Substitutions in a minibinder directed at phosphoribosylanthranilate isomerase

The target was phosphoribosylanthranilate isomerase from Micromonosporaceae, of which the sequence shown may be a single domain.

Target sequence: MTTKTVKVDRVRSAAEAASLEAHGADIIGVCIDPDPRFADDRTITVETAVEIRKALRGTPLALAMNLHADPADVLRVVAAVGVEWVQTITTAIPPHPVRLALRGAGIGIIYASIDISHDDDPSWVFSRYDAEPDINAAMFQVEVLTEYANSWAFLRDSSPEYEEEFQIEDLDELAQSRPVLTSLDVSPDNLDEILARLPHVRGLSMTLGEQPTRGDVRFHALPRILQVLEALQ

Starting design, a minibinder of 87 residues: SRTELYELEGVSKVQALRRFREIASDVPFAERRAALRALAERLYELDDPALRVTFRIVGGRLRARLRGRDAYGFERDIEVDLDLELP

In silico complex, binder last:
Amino acid sequence: MTTKTVKVDRVRSAAEAASLEAHGADIIGVCIDPDPRFADDRTITVETAVEIRKALRGTPLALAMNLHADPADVLRVVAAVGVEWVQTITTAIPPHPVRLALRGAGIGIIYASIDISHDDDPSWVFSRYDAEPDINAAMFQVEVLTEYANSWAFLRDSSPEYEEEFQIEDLDELAQSRPVLTSLDVSPDNLDEILARLPHVRGLSMTLGEQPTRGDVRFHALPRILQVLEALQ
Amino acid sequence: SRTELYELEGVSKVQALRRFREIASDVPFAERRAALRALAERLYELDDPALRVTFRIVGGRLRARLRGRDAYGFERDIEVDLDLELP
Repeated sequence: MTTKTVKVDRVRSAAEAASLEAHGADIIGVCIDPDPRFADDRTITVETAVEIRKALRGTPLALAMNLHADPADVLRVVAAVGVEWVQTITTAIPPHPVRLALRGAGIGIIYASIDISHDDDPSWVFSRYDAEPDINAAMFQVEVLTEYANSWAFLRDSSPEYEEEFQIEDLDELAQSRPVLTSLDVSPDNLDEILARLPHVRGLSMTLGEQPTRGDVRFHALPRILQVLEALQ
Repeated sequence: SRTELYELEGVSKVQALRRFREIASDVPFAERRAALRALAERLYELDDPALRVTFRIVGGRLRARLRGRDAYGFERDIEVDLDLELP
């Protein structure tokens, strides 16, 4: 069995980060953007992100932040926290100068919040990124069938009835040429099947949230995430 | 001529696309998918969780108007002809 990356996003405290690390999370994600259009109860300060960085003993940190800014300001925040990656908060592609500055600093970009609906054409999922120079993607995070609470069961049982629907094989094929983390309704009960049917995905992403605050991201409560991490061990 | 208007306020891109799918549910799949792609490409010019989206049907043809902020925070007002005839 190939080793899969498990990334947990919207971590908001040092204690939470330490617990997730102890349970085997491979990447911790935090969000610092206070923009009221996107902020919620799990948006943190730079100071709290630094505290989380210090609490982690070896787990890499990804920083979701506003990337539509002066490259020097982006790099200053990145340096203050000490992260391996920055992450998009929406599907907006960072300006070219920001992408170049991050590459020059050795900081990867995670392109997140990429929505896939049940009837989307697989060929257009990454077309915007393929059209841009110097995209410099470290990983892509795709949000699969967020309109369905039982997204995996839909993909497995309903989608095959219609060849026009987005298929499990389409997701796996997309992952063959790109490092993809997928966000599904993962649980201990479906984890093994998900991983067996998606051999080319890099891994899983799970976003913390007790209540949905966005329609384009799947949220998981902390107990569910911990159960999944335990099942992976 | 038949005219219908669907106004959405405070919606995400995903919610706008979902509403389009509902409006166009009786359209053959290939045509609906092509129009969906065209709509989605214009929606991704915007970066606003609280869009204002208008779907207008005039003479059986569907058009969309997309209003919201782009990634730099500038207000945008985008007209999309979806080249789609509703039954």

All structures and effects described here were computed from a structural model; they are plausible, but none has been tested by experiment.

The first variant carried Arg33→Asp, in the binder's second helix. With Asp33 in place, the target was predicted to be engaged much worse than by the working design, which was left unchanged. Arg33 had packed against target Asp121, and its side chain had hydrogen-bonded to the backbone of target Glu164. No reliable placement was obtained for Asp33, so its own contacts cannot be described. A likely reason is charge: the substitution put an acidic side chain where the neighbouring target residues are themselves acidic.

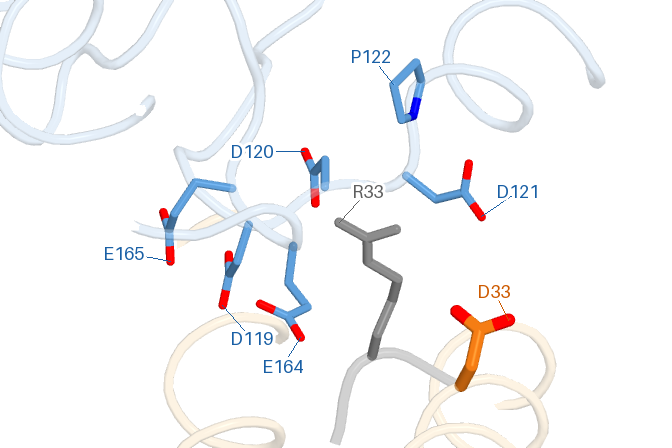
Close-up of Arg33→Asp, with the old side chain in gray, the new one in orange and target residues including Asp121 and Glu164 in blue. Dashes in these pictures mark polar contacts in a single prediction; the discussion ignores those that don't recur across predictions.

Asp47→Ser altered a loop residue that follows the second helix. For this variant, the predicted binding affinity declined by a large margin, and Asp47 was retained. In the working design, the backbone of Asp47 hydrogen-bonded to target Arg37, while its side chain hydrogen-bonded to target Thr90 and the residue packed against target Thr90 and Ala92. The model gave no dependable position for Ser47. Serine is polar but smaller and uncharged, and it probably could not replace everything the aspartate did beside Arg37 and Thr90.

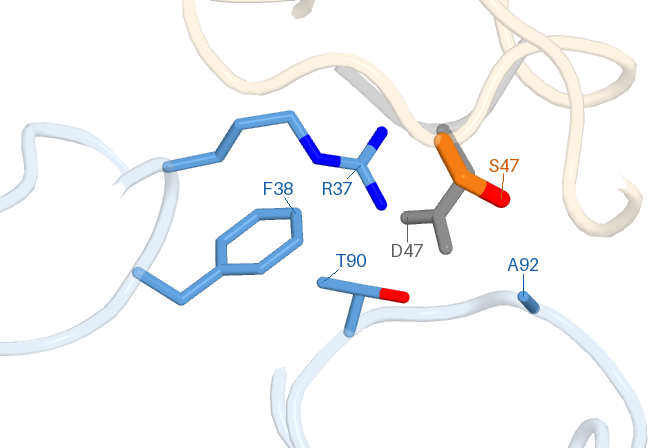
Close-up of Asp47→Ser, laid onto the earlier design's pose, with target Arg37, Phe38, Thr90 and Ala92.

Val14→Asp was made in the first helix. For the Asp14 variant, binding would be expected to be far weaker than the working design's, and the valine stayed. Val14 had packed against target Asp115 and Asp216. Where Asp14 would settle could not be modelled with confidence, but the inference is simple: a small nonpolar side chain was exchanged for a negative one facing two negative target residues, so repulsion probably contributed to the loss.

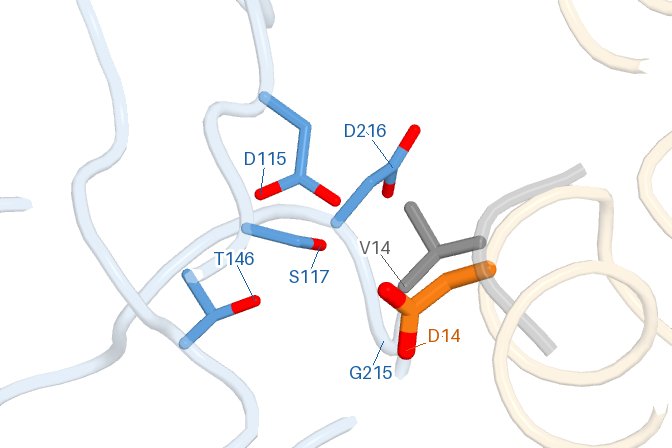
Close-up of Val14→Asp, with target Asp115, Ser117, Thr146, Gly215 and Asp216.

Position 47 was then revisited with Asp47→Trp. Relative to the working design, Trp47 was predicted to make the interaction with the target much weaker, so Asp47 again remained. The contacts at stake were the same: the backbone hydrogen bond to target Arg37, the side-chain hydrogen bond to target Thr90, and the packing on Thr90 and Ala92. No trustworthy pose emerged for the tryptophan. Its bulk and its lack of a negative charge both set it apart from aspartate, and either could account for the result.

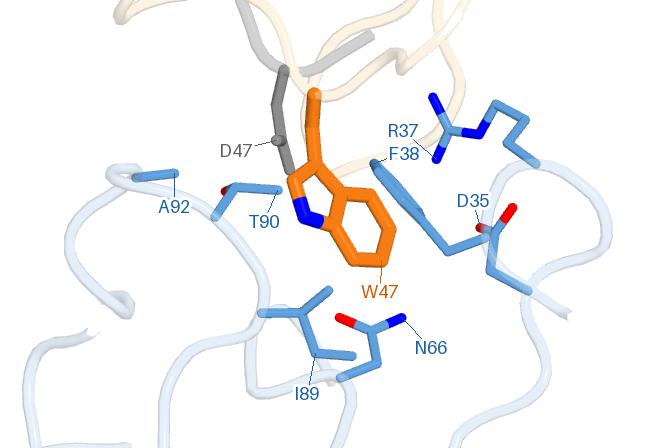
Close-up of Asp47→Trp, with target Asp35, Arg37, Phe38, Asn66, Ile89, Thr90 and Ala92.

The next variant combined Arg21→Leu in the first helix, Leu36→Met in the second helix and Ala71→Val in a loop. With all three in place, the target was predicted to be engaged much worse than by the working design, and none was carried forward. Arg21 had hydrogen-bonded to target Ser117, packed on target Asp119 and formed salt bridges with target Asp119 and Asp120. Leu36 had only grazed Asp119 and Asp120, and Ala71 had packed on target His68. The new side chains could not be placed reliably. Leucine cannot form the arginine's salt bridges, which may explain part of the loss, but the combination does not show how much each substitution contributed.

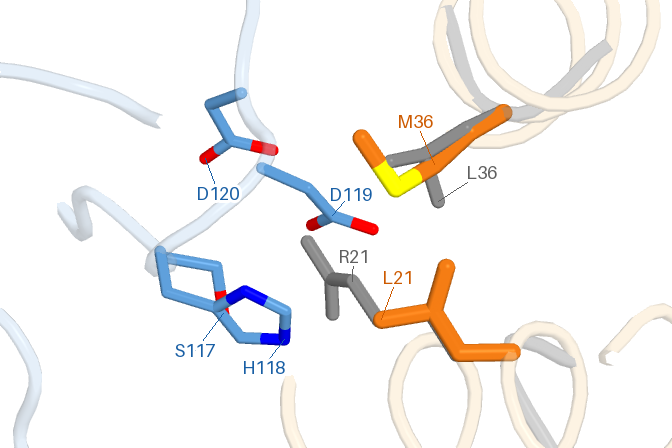
Close-up of Arg21→Leu and Leu36→Met, laid onto the earlier design's pose, with target Ser117, His118, Asp119 and Asp120.

Another combination joined Leu36→Val and Tyr44→Thr, both in the second helix, with Asp70→Lys in the third strand. For this variant, the predicted affinity declined plainly, though less drastically than in the preceding variants, and the working design stood. Tyr44 had packed on target Thr91 and Arg128, whereas Leu36 and Asp70 had made only marginal contact, the latter with target Arg37. The replacements had no well-defined placement. Losing the tyrosine's aromatic ring and bringing a lysine near Arg37 are both plausible causes, but the three effects cannot be separated.

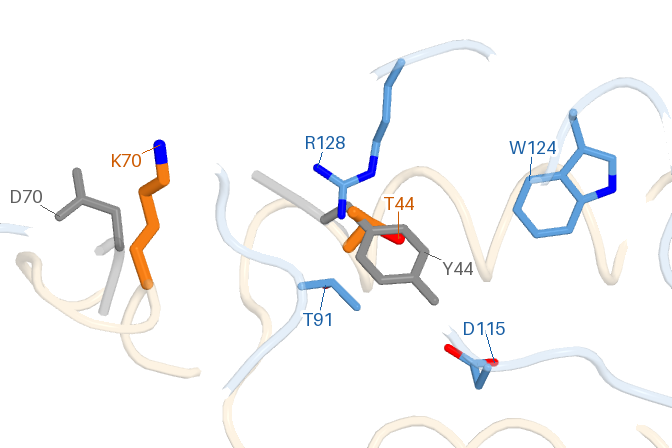
Close-up of Tyr44→Thr and Asp70→Lys, with target Thr91, Asp115, Trp124 and Arg128.

Arg18→Glu reversed a charge in the first helix. For the Glu18 variant, binding would be expected to be far weaker than the working design's, and Arg18 was kept. The arginine had packed on target Glu147, a natural partner for a positive side chain. Glu18 had no confidently modelled position, but two glutamates in that neighbourhood would be expected to repel each other.

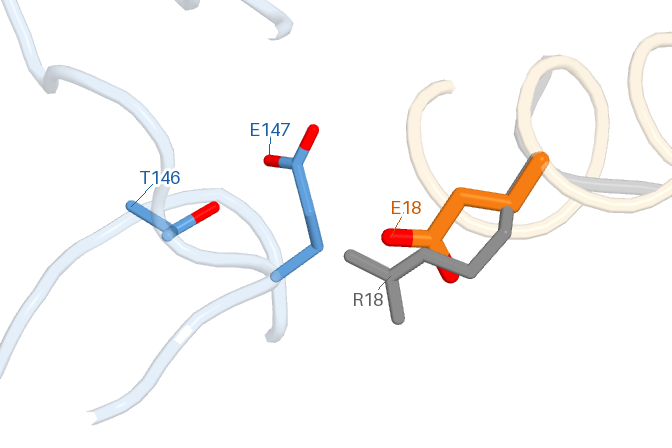
Close-up of Arg18→Glu, laid onto the earlier design's pose, with target Thr146 and Glu147.

Lys13→Glu, near the start of the first helix, also replaced a positive side chain with a negative one. Relative to the working design, Glu13 was predicted to make the interaction with the target stronger, and it became part of the working design. Both Lys13 and Glu13 made only slight contact with target Thr91. Elsewhere, the binder's Phe29 gained packing on target Glu165. These small changes do not explain the improvement.

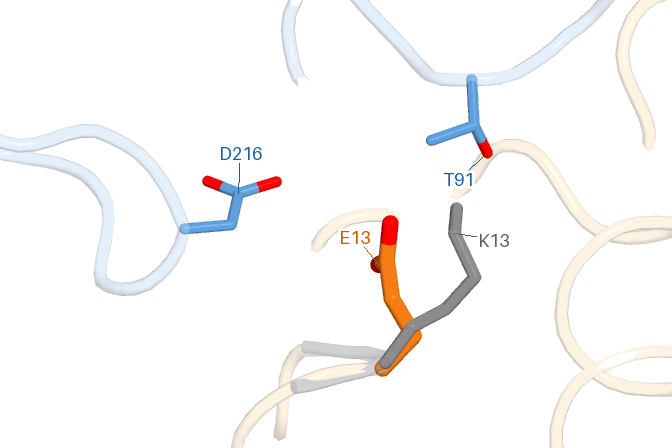
Close-up of Lys13→Glu, with target Thr91 and Asp216.

Ala71→Val was next examined by itself, on the design carrying Glu13. With Val71 in place, the target was predicted to be engaged much worse than by the working design, so the alanine was retained. Ala71 lies in a loop and had packed on target His68. No firm pose was available for Val71. Valine is only modestly larger, so crowding near the histidine is possible, but the contacts do not establish it.

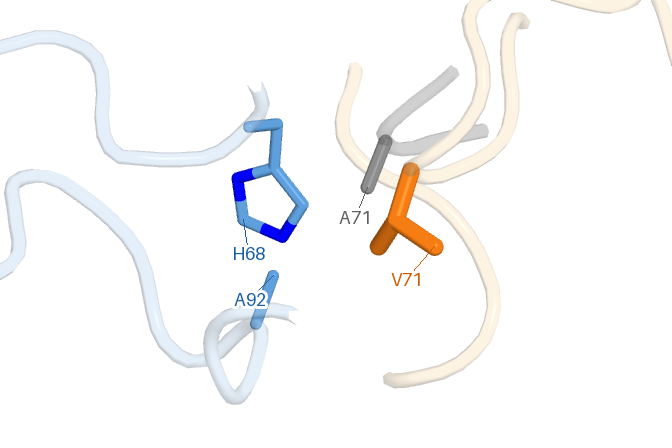
Close-up of Ala71→Val, laid onto the earlier design's pose, with target His68 and Ala92.

Arg18→Phe returned to the first helix. For this variant, the predicted binding affinity declined by a large margin, and Arg18 was kept. In the working design of that stage, the arginine hydrogen-bonded to target Thr146 and packed on target Glu147. The model could not settle Phe18 into a credible position. Phenylalanine offers neither a positive charge nor a hydrogen-bonding group, which probably matters beside those two residues.

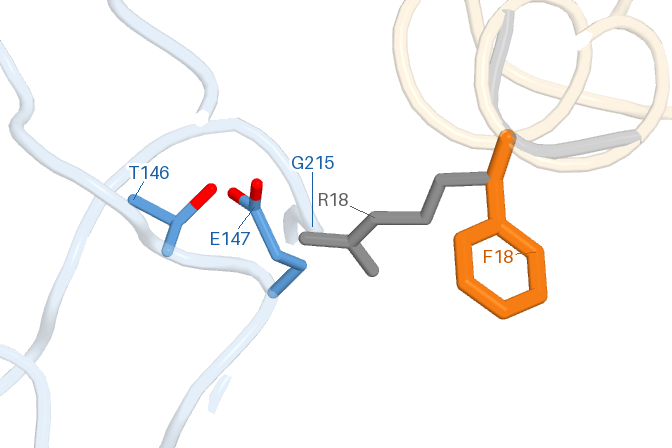
Close-up of Arg18→Phe, laid onto the earlier design's pose, with target Thr146, Glu147 and Gly215.

Arg18→Tyr tested an aromatic side chain with a hydroxyl at the same position. For the Tyr18 variant, binding would be expected to be far weaker than the working design's, and the arginine again stayed. The existing contacts were the hydrogen bond to target Thr146 and the packing on target Glu147, and those of Tyr18 could not be assigned. Tyrosine can hydrogen-bond but is neutral, so loss of the positive charge beside Glu147 remains a reasonable explanation.

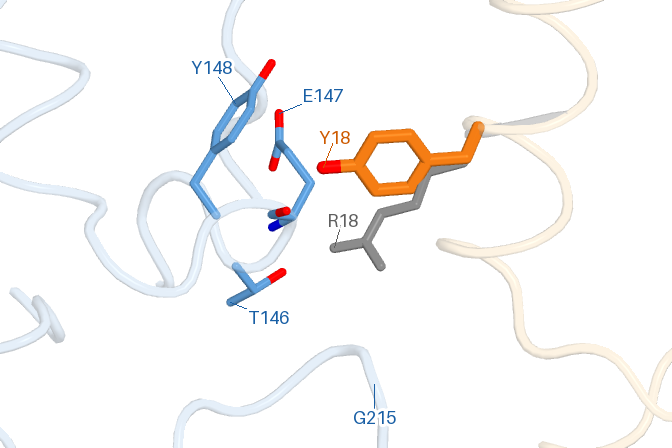
Close-up of Arg18→Tyr, laid onto the earlier design's pose, with target Thr146, Glu147, Tyr148 and Gly215.

Tyr72→Phe removed a single hydroxyl from a loop residue. Relative to the working design, Phe72 was predicted to make the interaction with the target much weaker, and Tyr72 was retained. The tyrosine had packed on target Pro95, a contact that an aromatic ring of similar size might have been thought able to keep. Phe72 had no dependable pose. The hydroxyl appears to matter, but the listed contacts do not show why.

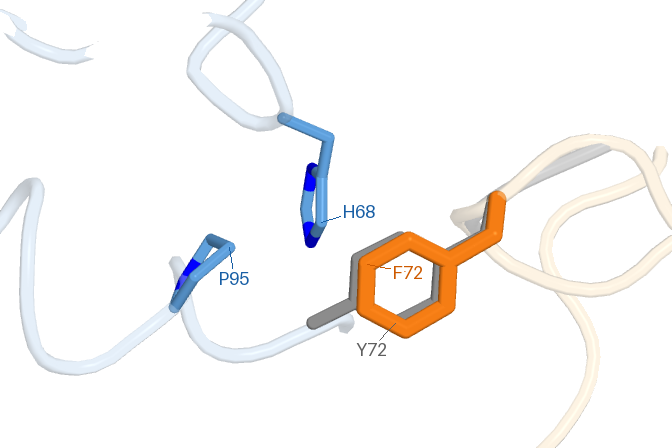
Close-up of Tyr72→Phe, laid onto the earlier design's pose, with target His68 and Pro95.

Arg21→Lys preserved the positive charge in the first helix. With Lys21 in place, the target was nevertheless predicted to be engaged much worse than by the working design, which did not change. Arg21 had hydrogen-bonded to target Ser117, packed on target Asp119 and formed salt bridges with target Asp119 and Asp120. The lysine's position was too uncertain to interpret. Its smaller charged group has less capacity to serve several partners at once, which may be why charge alone did not suffice.

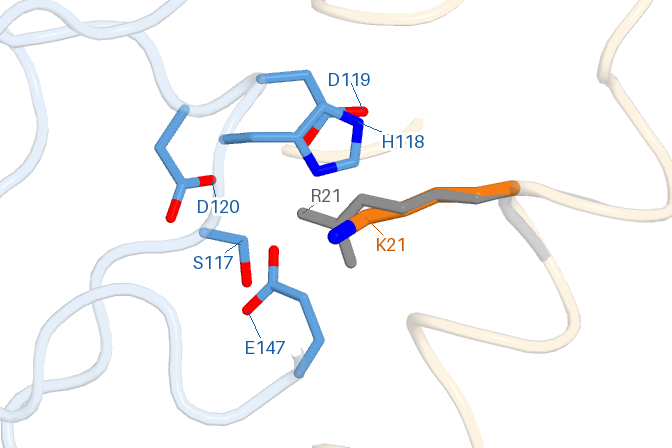
Close-up of Arg21→Lys, laid onto the earlier design's pose, with target Ser117, His118, Asp119, Asp120 and Glu147.

Pro49→Glu replaced a compact nonpolar loop residue with an acidic one. For the Glu49 variant, the predicted affinity declined by a large margin, and Pro49 was kept. The proline had packed on target Arg37 and Phe38. Although a glutamate might be attracted to Arg37, no confident pose showed such a pairing. Loss of nonpolar packing against Phe38 is a likely contributor.

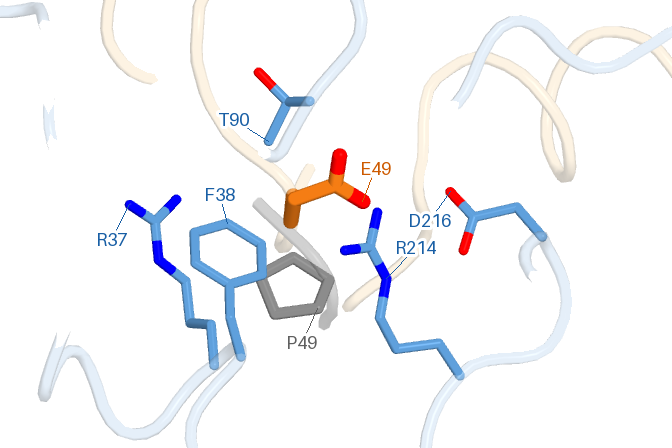
Close-up of Pro49→Glu, with target Arg37, Phe38, Thr90, Arg214 and Asp216.

Glu13→Asp shortened the acidic side chain adopted earlier. For the Asp13 variant, binding would be expected to be stronger than the working design's, and Asp13 was carried forward. Glu13 had made only slight contact with target Thr91, whereas Asp13 hydrogen-bonded to Thr91 and formed a salt bridge with target Arg128. The binder's Pro49 also gained packing on target Ala92. The new pairing of opposite charges offers a sensible reason for the gain.

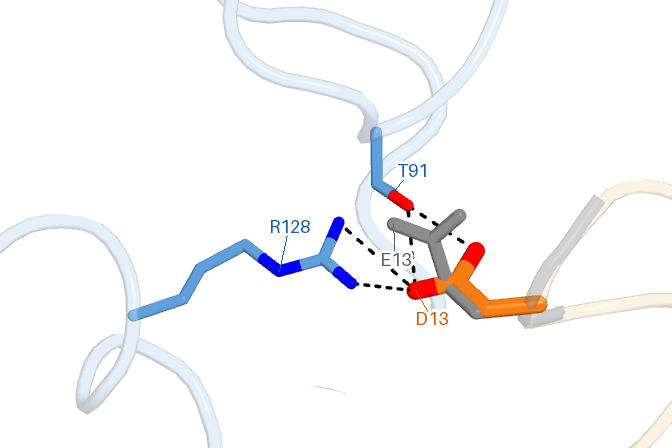
Close-up of Glu13→Asp, with the old binder laid onto the new pose and target Thr91 and Arg128.

A further combination comprised Asp13→Met and Arg18→Phe in the first helix and Ala40→Arg in the second. Relative to the working design, the three together were predicted to make the interaction with the target stronger, and all were carried forward. Asp13 gave up its hydrogen bond to Thr91 and salt bridge with Arg128; Met13 only skimmed target Thr91 and Asp115. Arg18 lost a salt bridge with Asp115, a hydrogen bond to Thr146 and packing on Asp216, while Phe18 packed on Glu147. Ala40 had no steady target contact, but Arg40 formed salt bridges with target Asp115 and Asp120. The binder also shifted: Arg21 exchanged its salt bridge with Asp120 for one with Glu147, and Arg33 gained packing on Trp124. Arg40's new charge pairs may have helped, but the gain cannot be assigned to any one substitution.

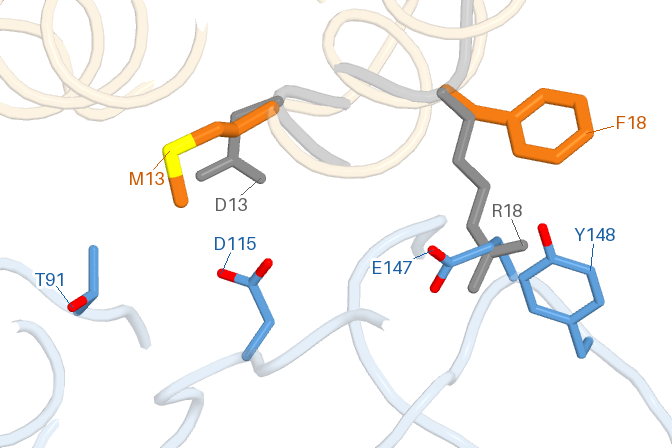
Close-up of Arg18→Phe and Asp13→Met, with the old binder laid onto the new pose and target Thr91, Asp115, Glu147 and Tyr148.

Arg69→Glu, in the third strand, addressed a like-charge contact. With Glu69 in place, the target was predicted to be engaged worse than by the working design, by a plain margin, and Arg69 remained. The arginine had packed on target Arg37 despite the shared charge; Glu69 formed a salt bridge with it instead. Elsewhere, Arg21 lost its salt bridge with Glu147 and Val14 its packing on Asp115. Those losses may have outweighed the local gain, though the contacts do not settle the matter.

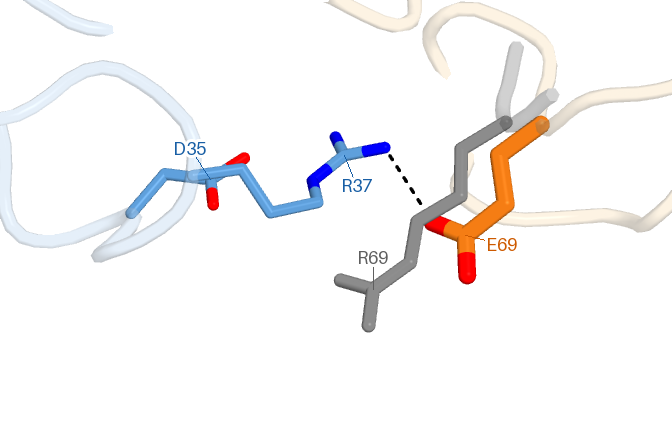
Close-up of Arg69→Glu, with target Asp35 and Arg37.

Val14→Lys placed a positive side chain in the first helix. For this variant, the predicted binding affinity held about steady, and the working design kept its valine. Val14 had packed on target Asp115, Glu147 and Asp216. Lys14 formed salt bridges with Asp115 and Glu147 and hydrogen bonds to Ser117 and Thr146, but Phe18 lost its packing on Glu147 and Arg21 its salt bridge with the same residue. The new contacts were probably offset by those given up.

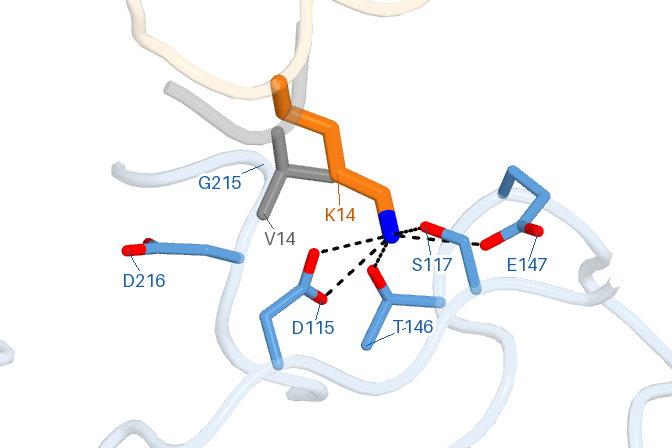
Close-up of Val14→Lys, with target Asp115, Ser117, Thr146, Glu147, Gly215 and Asp216.

The best design overall was therefore the one carrying Met13, Phe18 and Arg40, with every other residue as in the starting design. Its binding was predicted to be far stronger than the starting design's.

Final design: SRTELYELEGVSMVQALFRFREIASDVPFAERRAALRALRERLYELDDPALRVTFRIVGGRLRARLRGRDAYGFERDIEVDLDLELP

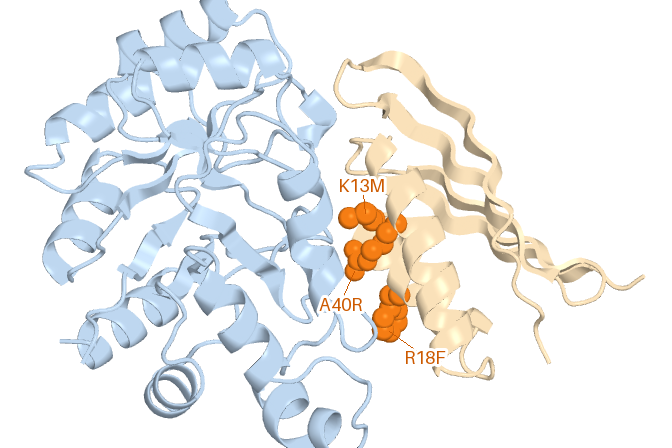
The whole final complex, with the target in pale blue, the binder in pale orange and the side chains that differ from the starting design as orange spheres.

Taken together, the predictions favor a binder that presents positive side chains to the target's acidic surface, formed by Asp115, Asp119, Asp120, Asp121, Glu147, Glu164 and Glu165. Binder Arg21, Arg32, Arg33 and Arg40 serve this surface in the final model. At position 21 arginine was favored over lysine, so charge alone appears insufficient; at position 33 an acidic residue is best avoided. Arg40 is a promising addition, although it was tested only in combination. Position 14 tolerated valine or lysine about equally, but not aspartate.

Position 18 depends on its surroundings. Glutamate, phenylalanine and tyrosine were each strongly disfavored as single replacements for arginine, yet phenylalanine was accepted alongside Met13 and Arg40. Position 13 was similarly adaptable: glutamate improved on lysine, aspartate improved on glutamate, and methionine was accepted within the combination.

Around target Arg37, Phe38, Thr90 and Ala92, the predictions favor keeping Asp47 for its hydrogen bonding and Pro49 for its compact nonpolar packing. Serine or tryptophan at 47 and glutamate at 49 are best avoided. Near target His68 and Pro95, small Ala71 and hydroxyl-bearing Tyr72 were favored over valine and phenylalanine. Arg69 is better left in place, since a salt bridge to Arg37 did not improve the prediction. Leu36, Tyr44 and Asp70 were changed only in combinations that fared worse, so keeping them is prudent, but their separate contributions remain unresolved.